# Substitutions in a minibinder against a Dactylosporangium isomerase-domain protein

The target is a mycothiol-dependent maleylpyruvate isomerase metal-binding domain-containing protein from Dactylosporangium, possibly represented here by a single domain. The site comprises two helical segments and nearby loops.

Target sequence: MERVPLDENAAARQRLNALIDSLSDDDLGRPVTPSWSVGAVLAQVAFWDRWAQTLVQRWRSGQLPPPTVPPWYDDAINHTLLPAWQSIPGRSAAQLARAAAEAADHEIEKAETPVVAGILASHQSNLLDRATPRNDALDRIEHALR

Starting binder, 63 residues: SYEAFVRRLARELGYSEAEIERALRIIARFIAARGGHPGWQAFYANISKDDLREFLDRLLGKN

Predicted starting complex, target first:
């Protein structure tokens, strides 16, 4: 990552907001996979954007550096939380995703050079690149809804 | 100290003394803004050489 992808994050957030505005309540209940509704995918996006917001905020102002975790932890977290994400009403999940993406982007925009350098040196570029996971989720939703 | 550790590794990595002293001033200011807490000092005292190169290159505008 040569630079923090601020423009890409903002574009993915605009794309997320546009998709949310286009979805009916029925669309939010439709399956993306047998295990994941559209609403559950949006709840997942919301969770990981809040994760990024929280850890970037801790890098910016926390007394201790955030811990690093093994790369497979994300899969374990997703598996563990899927039943909870499925239980969130789809319109609520959509609004959580909108709010979380805005909060994450604002927190990342405030990260100064020493903070960005530390995050990247700790191999946590996913805290700064929100565009990739948002666009992947949006691609999956759009494919499922055709 | 974390300063001595970082200085030694940065010399091994080939940074100039001016670059090292600038980086250490930025790190010291960063830690001071966070209350000087030992957790941040320990972070820099335990950084790998490869991670330090990534950190310093970005901190000093080399990337």
């Amino acid at each position: 990552m040569e630079r923090v992808p601020l423009d890409e994050n903002a574009a993915a957030r605009q794309r997320l907001n546009a998709l949310i505005d286009s979805l009916s309540d029925d669309d939010l209940g439709r399956p993306v996979t047998p295990s994941w509704s559209v609403g559950a995918v949006l709840a997942q996006v919301a969770f990981w954007d809040r994760w990024a917001q929280t850890l970037v905020q801790r890098w910016r102002s926390g007394q201790l550096p955030p811990p690093t975790v093994p790369p497979w932890y994300d899969d374990a977290i997703n598996h563990t939380l899927l039943p909870a994400w499925q239980s969130i009403p789809g319109r609520s999940a959509a609004q959580l995703a909108r709010a979380a993406a805005e909060a994450a982007d604002h927190e990342i925009e405030k990260a100064e050079t020493p903070v960005v350098a530390g995050i990247l040196a700790s191999h946590q570029s996913n805290l700064l690149d929100r565009a990739t996971p948002r666009n992947d989720a949006l691609d999956r939703i759009e494919h499922a809804l055709r | 100290s974390y300063e001595a550790f970082v200085r030694r590794l940065a010399r091994e990595l080939g940074y100039s003394e001016a670059e090292i002293e600038r980086a250490l001033r930025i790190i010291a200011r960063f830690i001071a803004a966070r209350g000087g807490h030992p957790g941040w000092q320990a972070f820099y005292a335990n950084i790998s050489k490869d991670d330090l190169r990534e950190f310093l290159d970005r901190l000093l505008g080399k990337n």

One part of the site runs from target W59 to P65, and the other from E112 to H123, around a largely nonpolar helix. All structures and outcomes here come from computational prediction, and no binding has been measured. Each variant is built on and compared with the running best, initially the starting binder.

## 1. R34->E + W40->L

Binder R34, in helix 2, hydrogen-bonds to the backbone of target W59 and R60. Binder W40, in helix 3, rests against target W59, Q63, L64 and P65 and hydrogen-bonds to the backbone of G62 and Q63. Replacing both gives a large predicted loss, with no reliable placement of the binder. A likely reason is that neither new side chain can donate those hydrogen bonds, though their effects are not separated.

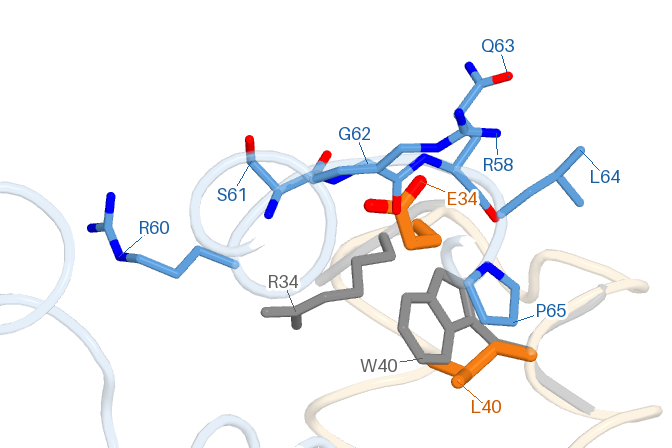
W40->L and R34->E overlaid on the earlier pose near target R60, G62 and Q63, with old side chains gray, new ones orange and target residues blue. Only one of the repeated predictions is pictured each time, with dashes for its possible hydrogen bonds; some don't hold up in repeat predictions, and the text doesn't count them.

## 2. F30->L + W40->Y

Binder F30 lies against target P114, while W40 contacts target W59 and the following loop. The variant scores far below the running best, and its binding mode is uncertain. Both replacements are smaller, so packing may suffer on both parts of the site, even though tyrosine keeps an aromatic ring and a donor.

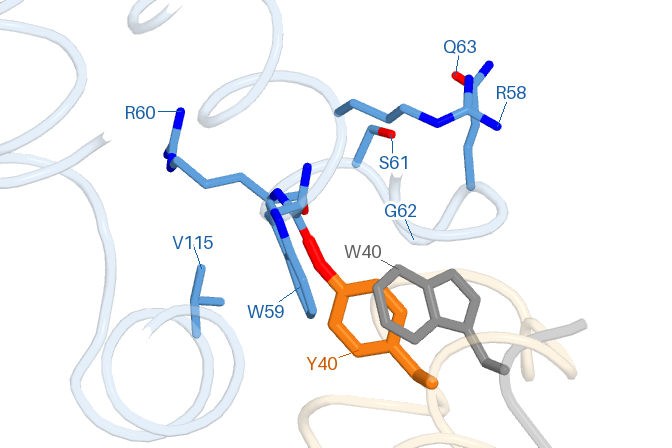
W40->Y beside target W59, G62, Q63 and V115.

## 3. W40->L + R58->E

The loop-contacting W40 changes together with binder R58, in helix 4, which touches target V116, A117 and L120 and hydrogen-bonds to the backbone of M1 and E2. This pair is expected to hurt severely. No dependable complex emerges. Losing the indole is a plausible cause, but the charge reversal may contribute too.

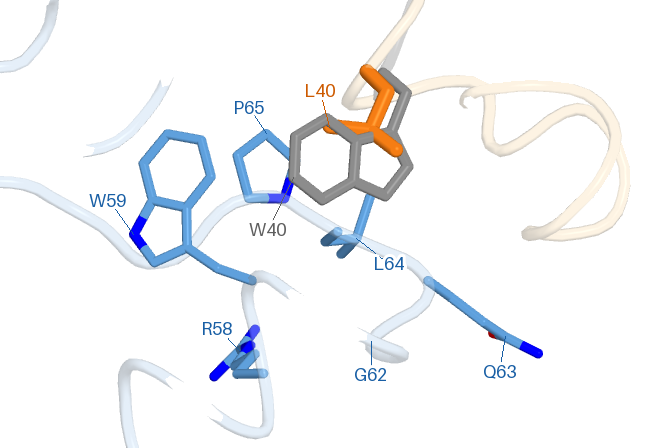
W40->L superimposed on the earlier pose, with target W59, Q63, L64 and P65.

## 4. F43->I + N63->L

Binder F43, in helix 3, leans on target W59, and the binder's terminal N63 only grazes target E2. The combination is predicted to be highly damaging and leaves the interface unresolved. Suspicion falls on position 43, since branched isoleucine offers tryptophan no flat ring, but neither substitution is isolated.

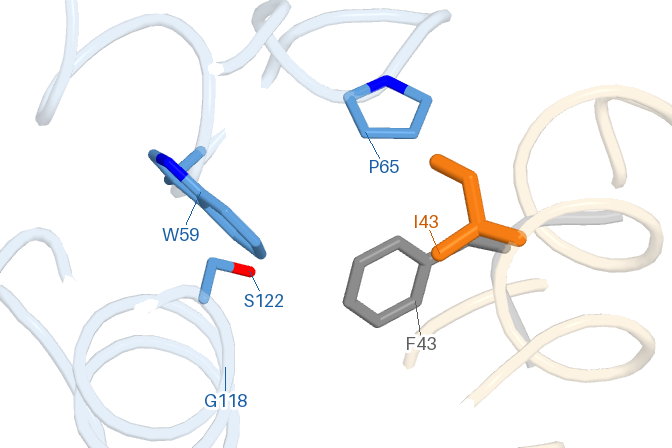
F43->I placed on the earlier pose among target W59, P65, G118 and S122.

## 5. F43->G

This substitution removes the binder's F43 side chain from beside target W59. The result is a predicted loss, without a trustworthy docking arrangement. Glycine probably leaves a gap and may also loosen helix 3.

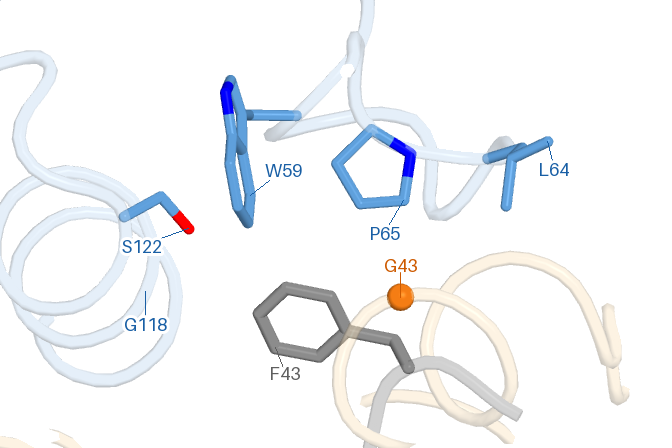
F43->G near target W59, L64 and G118.

## 6. W40->I

Binder W40, which supplies both packing and hydrogen bonds at the target loop, now changes alone. The variant scores far below the running best and cannot be positioned with confidence. Hydrophobicity alone appears insufficient: the breadth of the indole and the placement of its NH probably matter, consistent with the leucine and tyrosine variants.

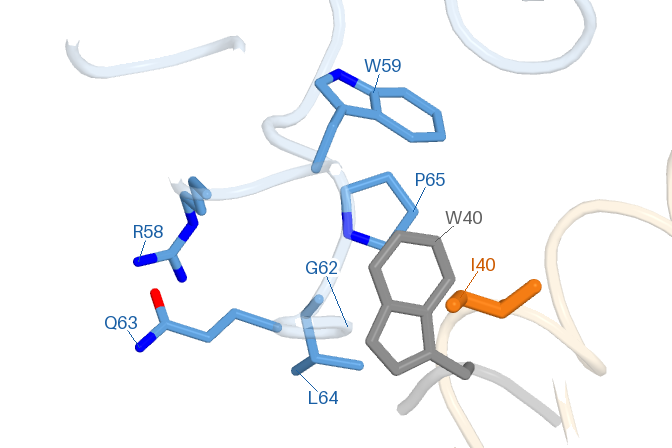
W40->I with target W59 and the loop from G62 to P65.

## 7. H37->S + F55->S

Binder H37, in a loop, contacts target Q63, and binder F55, in helix 4, covers target A117 and G118. The two serines bring a predicted gain, and the variant becomes the running best.

Both make only faint contact, S37 with target G62 and S55 with target A117 and A121. Elsewhere, binder R34 gains a salt bridge to target E112 and loses its bond to W59. Binder W40 shifts a backbone hydrogen bond from target G62 to W59 and reaches V115, while binder I26 loses its packing against target P114. Smaller side chains may let the binder settle differently, though the credit cannot be divided here.

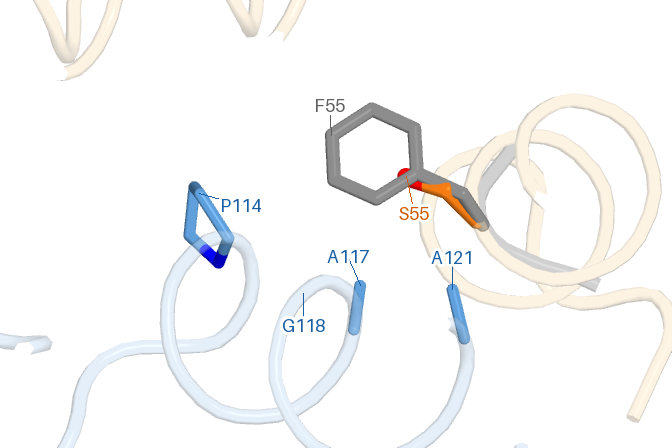
F55->S facing target P114, A117, G118 and A121.

## 8. G39->Q

Binder G39, in helix 3, just brushes target G62 and L64. Glutamine is expected to hurt greatly, and the prediction yields no credible interface. A long side chain may be hard to accommodate so close to the target loop.

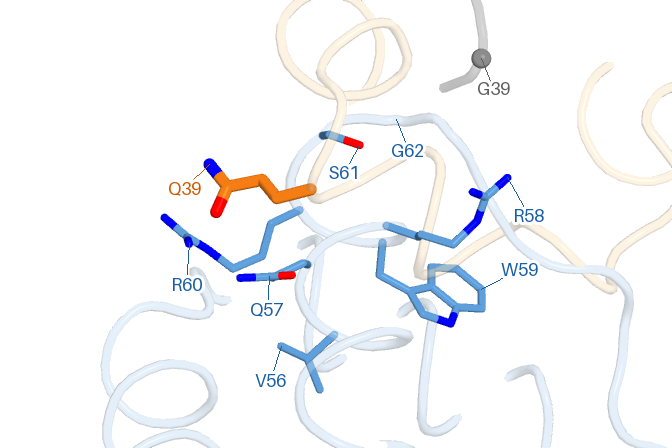
G39->Q overlaid on the earlier pose beside target residues V56 to G62.

## 9. S37->R + Y44->F

Binder S37 and Y44 make marginal contact with target G62 and P114, respectively. A large predicted loss follows their replacement, and the binder's position becomes uncertain. Arginine might crowd the loop, or the tyrosine hydroxyl might support the binder's fold; such light contacts do not explain the result.

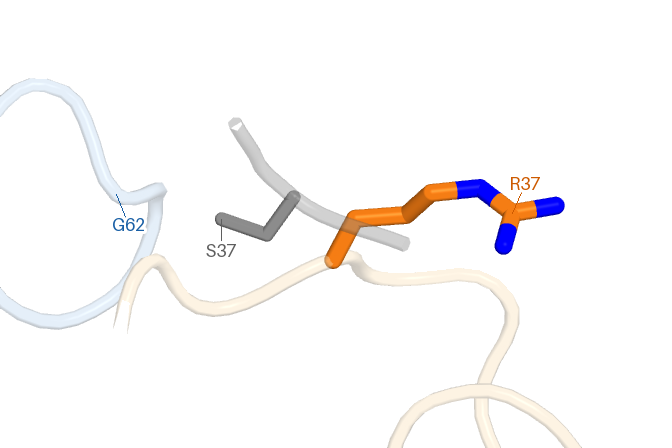
S37->R laid over the earlier pose next to target G62.

## 10. F30->T + F43->M

In the running best, binder F30 meets target P114 and V115, and binder F43 meets target W59, L64 and G118. Exchanging both rings is predicted to be very damaging. No well-defined complex remains, plausibly because small, polar threonine and flexible methionine cannot reproduce the aromatic packing. Their separate shares are unknown.

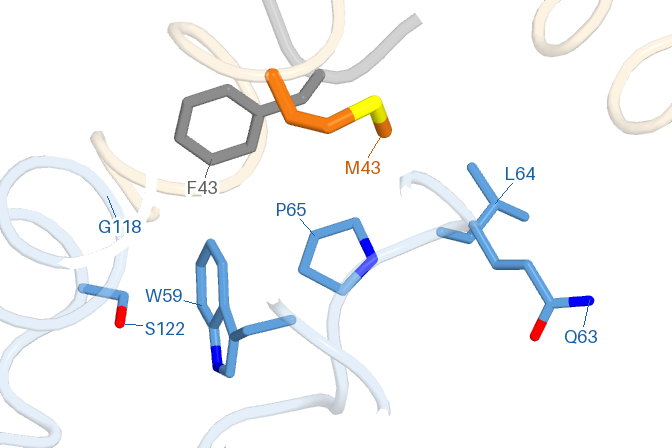
F43->M among target W59, L64, P65 and G118.

## 11. R34->I

Binder R34 forms a salt bridge with target E112 and a hydrogen bond to the backbone of target R60. Isoleucine scores far below arginine, leaving no reliable binding geometry. It can make neither interaction, which suggests that a long, positive donor is important here and agrees with the earlier glutamate variant.

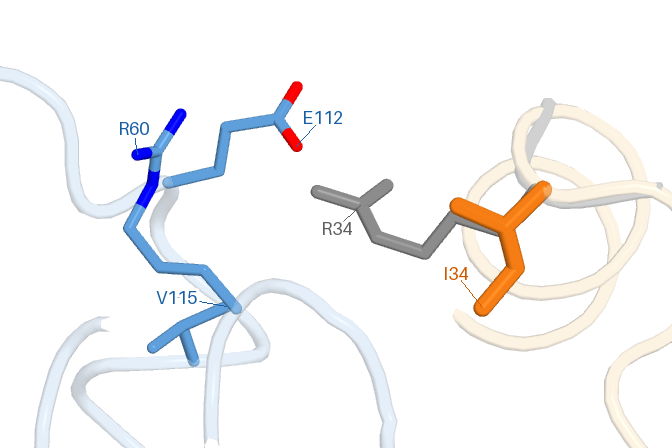
R34->I superimposed on the earlier pose near target R60, E112 and V115.

## 12. G39->Y

Tyrosine replaces binder G39, which lies at the edge of contact with target G62 and L64. The predicted loss is large, and the docking is again doubtful. As with glutamine, the side chain may be too big for the space beside the loop.

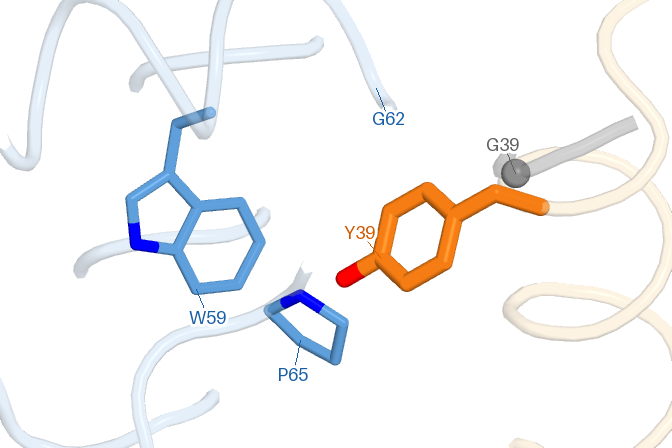
G39->Y alongside target W59, G62 and P65.

## 13. I26->Y

Binder I26, in helix 2, scarcely reaches target P114. Tyrosine here is expected to hurt. The new ring does settle against target P114, and binder W40 gains contact with the same proline. The contacts therefore do not account for the loss, and added packing need not improve a design.

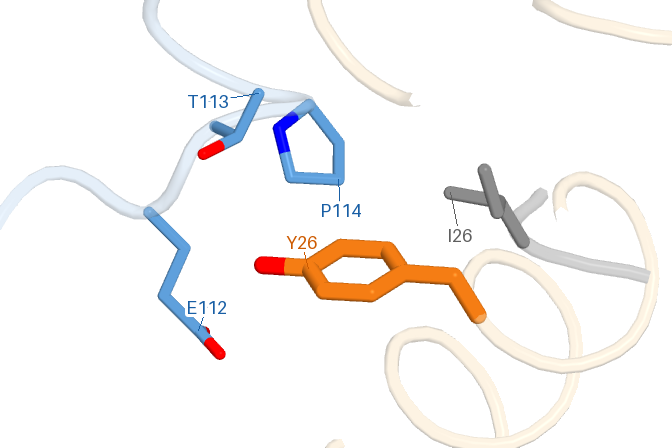
I26->Y near target E112, T113 and P114.

## 14. R58->I

Binder R58 hydrogen-bonds to the backbone of target E2 and lies along V116, A117 and L120. Isoleucine is predicted to be strongly advantageous and joins the two serines in the running best.

I58 keeps contact with target A117 and L120 but gives up E2 and V116. Binder W40 now reaches target G118, and binder D51 hydrogen-bonds to target H123, as it does in the starting design. A compact hydrophobic residue probably suits this nonpolar patch better than a flexible, charged one.

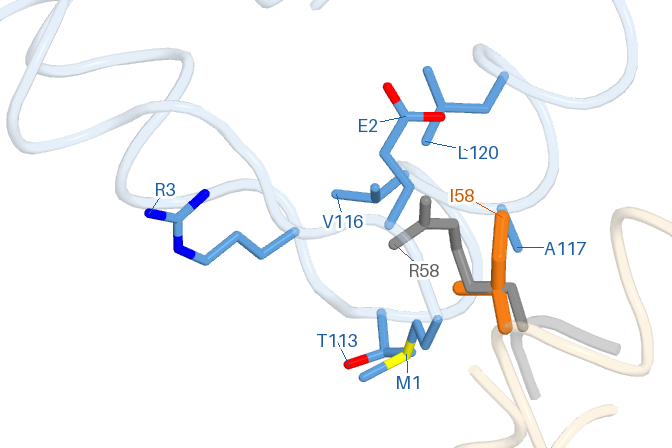
R58->I with target E2, V116, A117 and L120.

## 15. S55->F

Binder S55, only lightly touching target A117 and A121, reverts to phenylalanine. The variant scores below the running best, so serine stays. The ring contacts target P114, A117 and G118, and binder F30 gains target E112, but binder L59 loses target A117. Bulk at 55 may keep helix 4 from seating well, which suggests that F55->S contributes to the gain in variant 7.

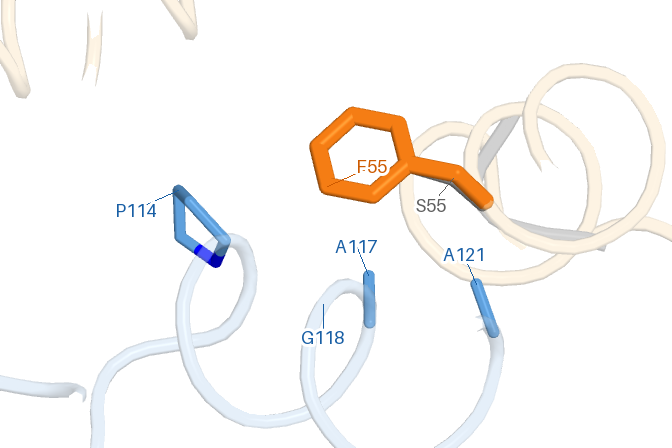
S55->F opposite target P114, A117, G118 and A121.

## 16. G39->D + I58->V

Binder G39 skims target G62 and L64, while binder I58 sits against target A117 and L120. Together the substitutions are expected to help, and both are carried forward.

D39 rests against target L64 and hydrogen-bonds to its backbone, and V58 contacts target R3 and A117. Binder F30 and R34 gain packing with target E112 and S61, respectively, and binder S37 bonds to the backbone of target G62. Aspartate may be short enough to fit and accept a hydrogen bond where glutamine and tyrosine fare poorly, although neither substitution is tested alone.

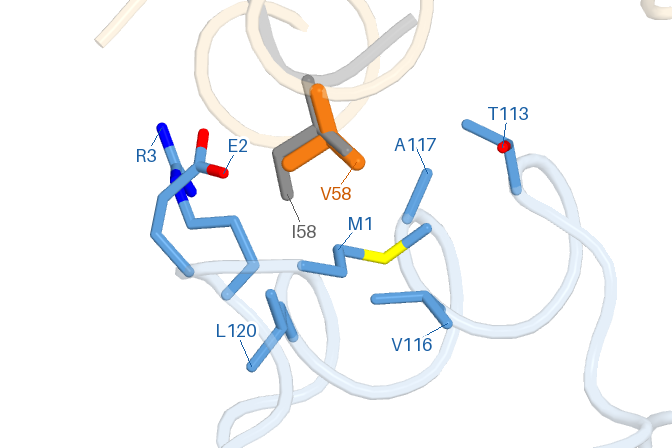
I58->V near target R3, A117 and L120.

## The best design and what the target favors

Variant 16 is the overall best and scores far above the start, with a confidently predicted interface. It carries H37->S + G39->D + F55->S + R58->V.

Final binder: SYEAFVRRLARELGYSEAEIERALRIIARFIAARGGSPDWQAFYANISKDDLRESLDVLLGKN

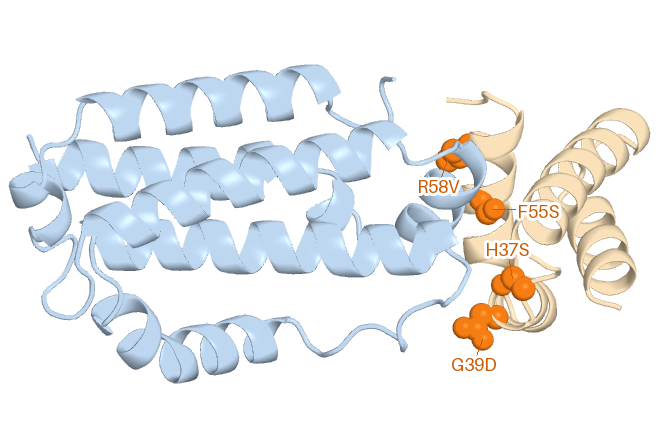
The whole final complex, with the target pale blue, the binder pale orange and side chains that differ from the start as orange spheres.

The predictions favor an aromatic center. Binder W40 hydrogen-bonds to the backbone of target W59 and spans L64, V115 and G118, with binder F43 beside it on target W59, L64 and G118. Binder F30 covers target P114 and V115, though it is only varied in pairs.

Around this center, the predictions favor arginine at binder position 34, linking target E112 to the R60 backbone. Short polar residues complete the rim: binder S37 and D39 bond to the target loop backbone, and binder D51 to target H123, although their individual contributions are untested. Against the target helix around A117, the preferred binder residues are a small serine at 55 and a compact hydrophobic one at 58, accompanied by the unvaried E54 and L59.

On these predictions, a binder should avoid shrinking the central aromatics, losing the positive donor at 34, placing bulky side chains at 39 or 55, or putting tyrosine at 26 or a long, charged residue at 58.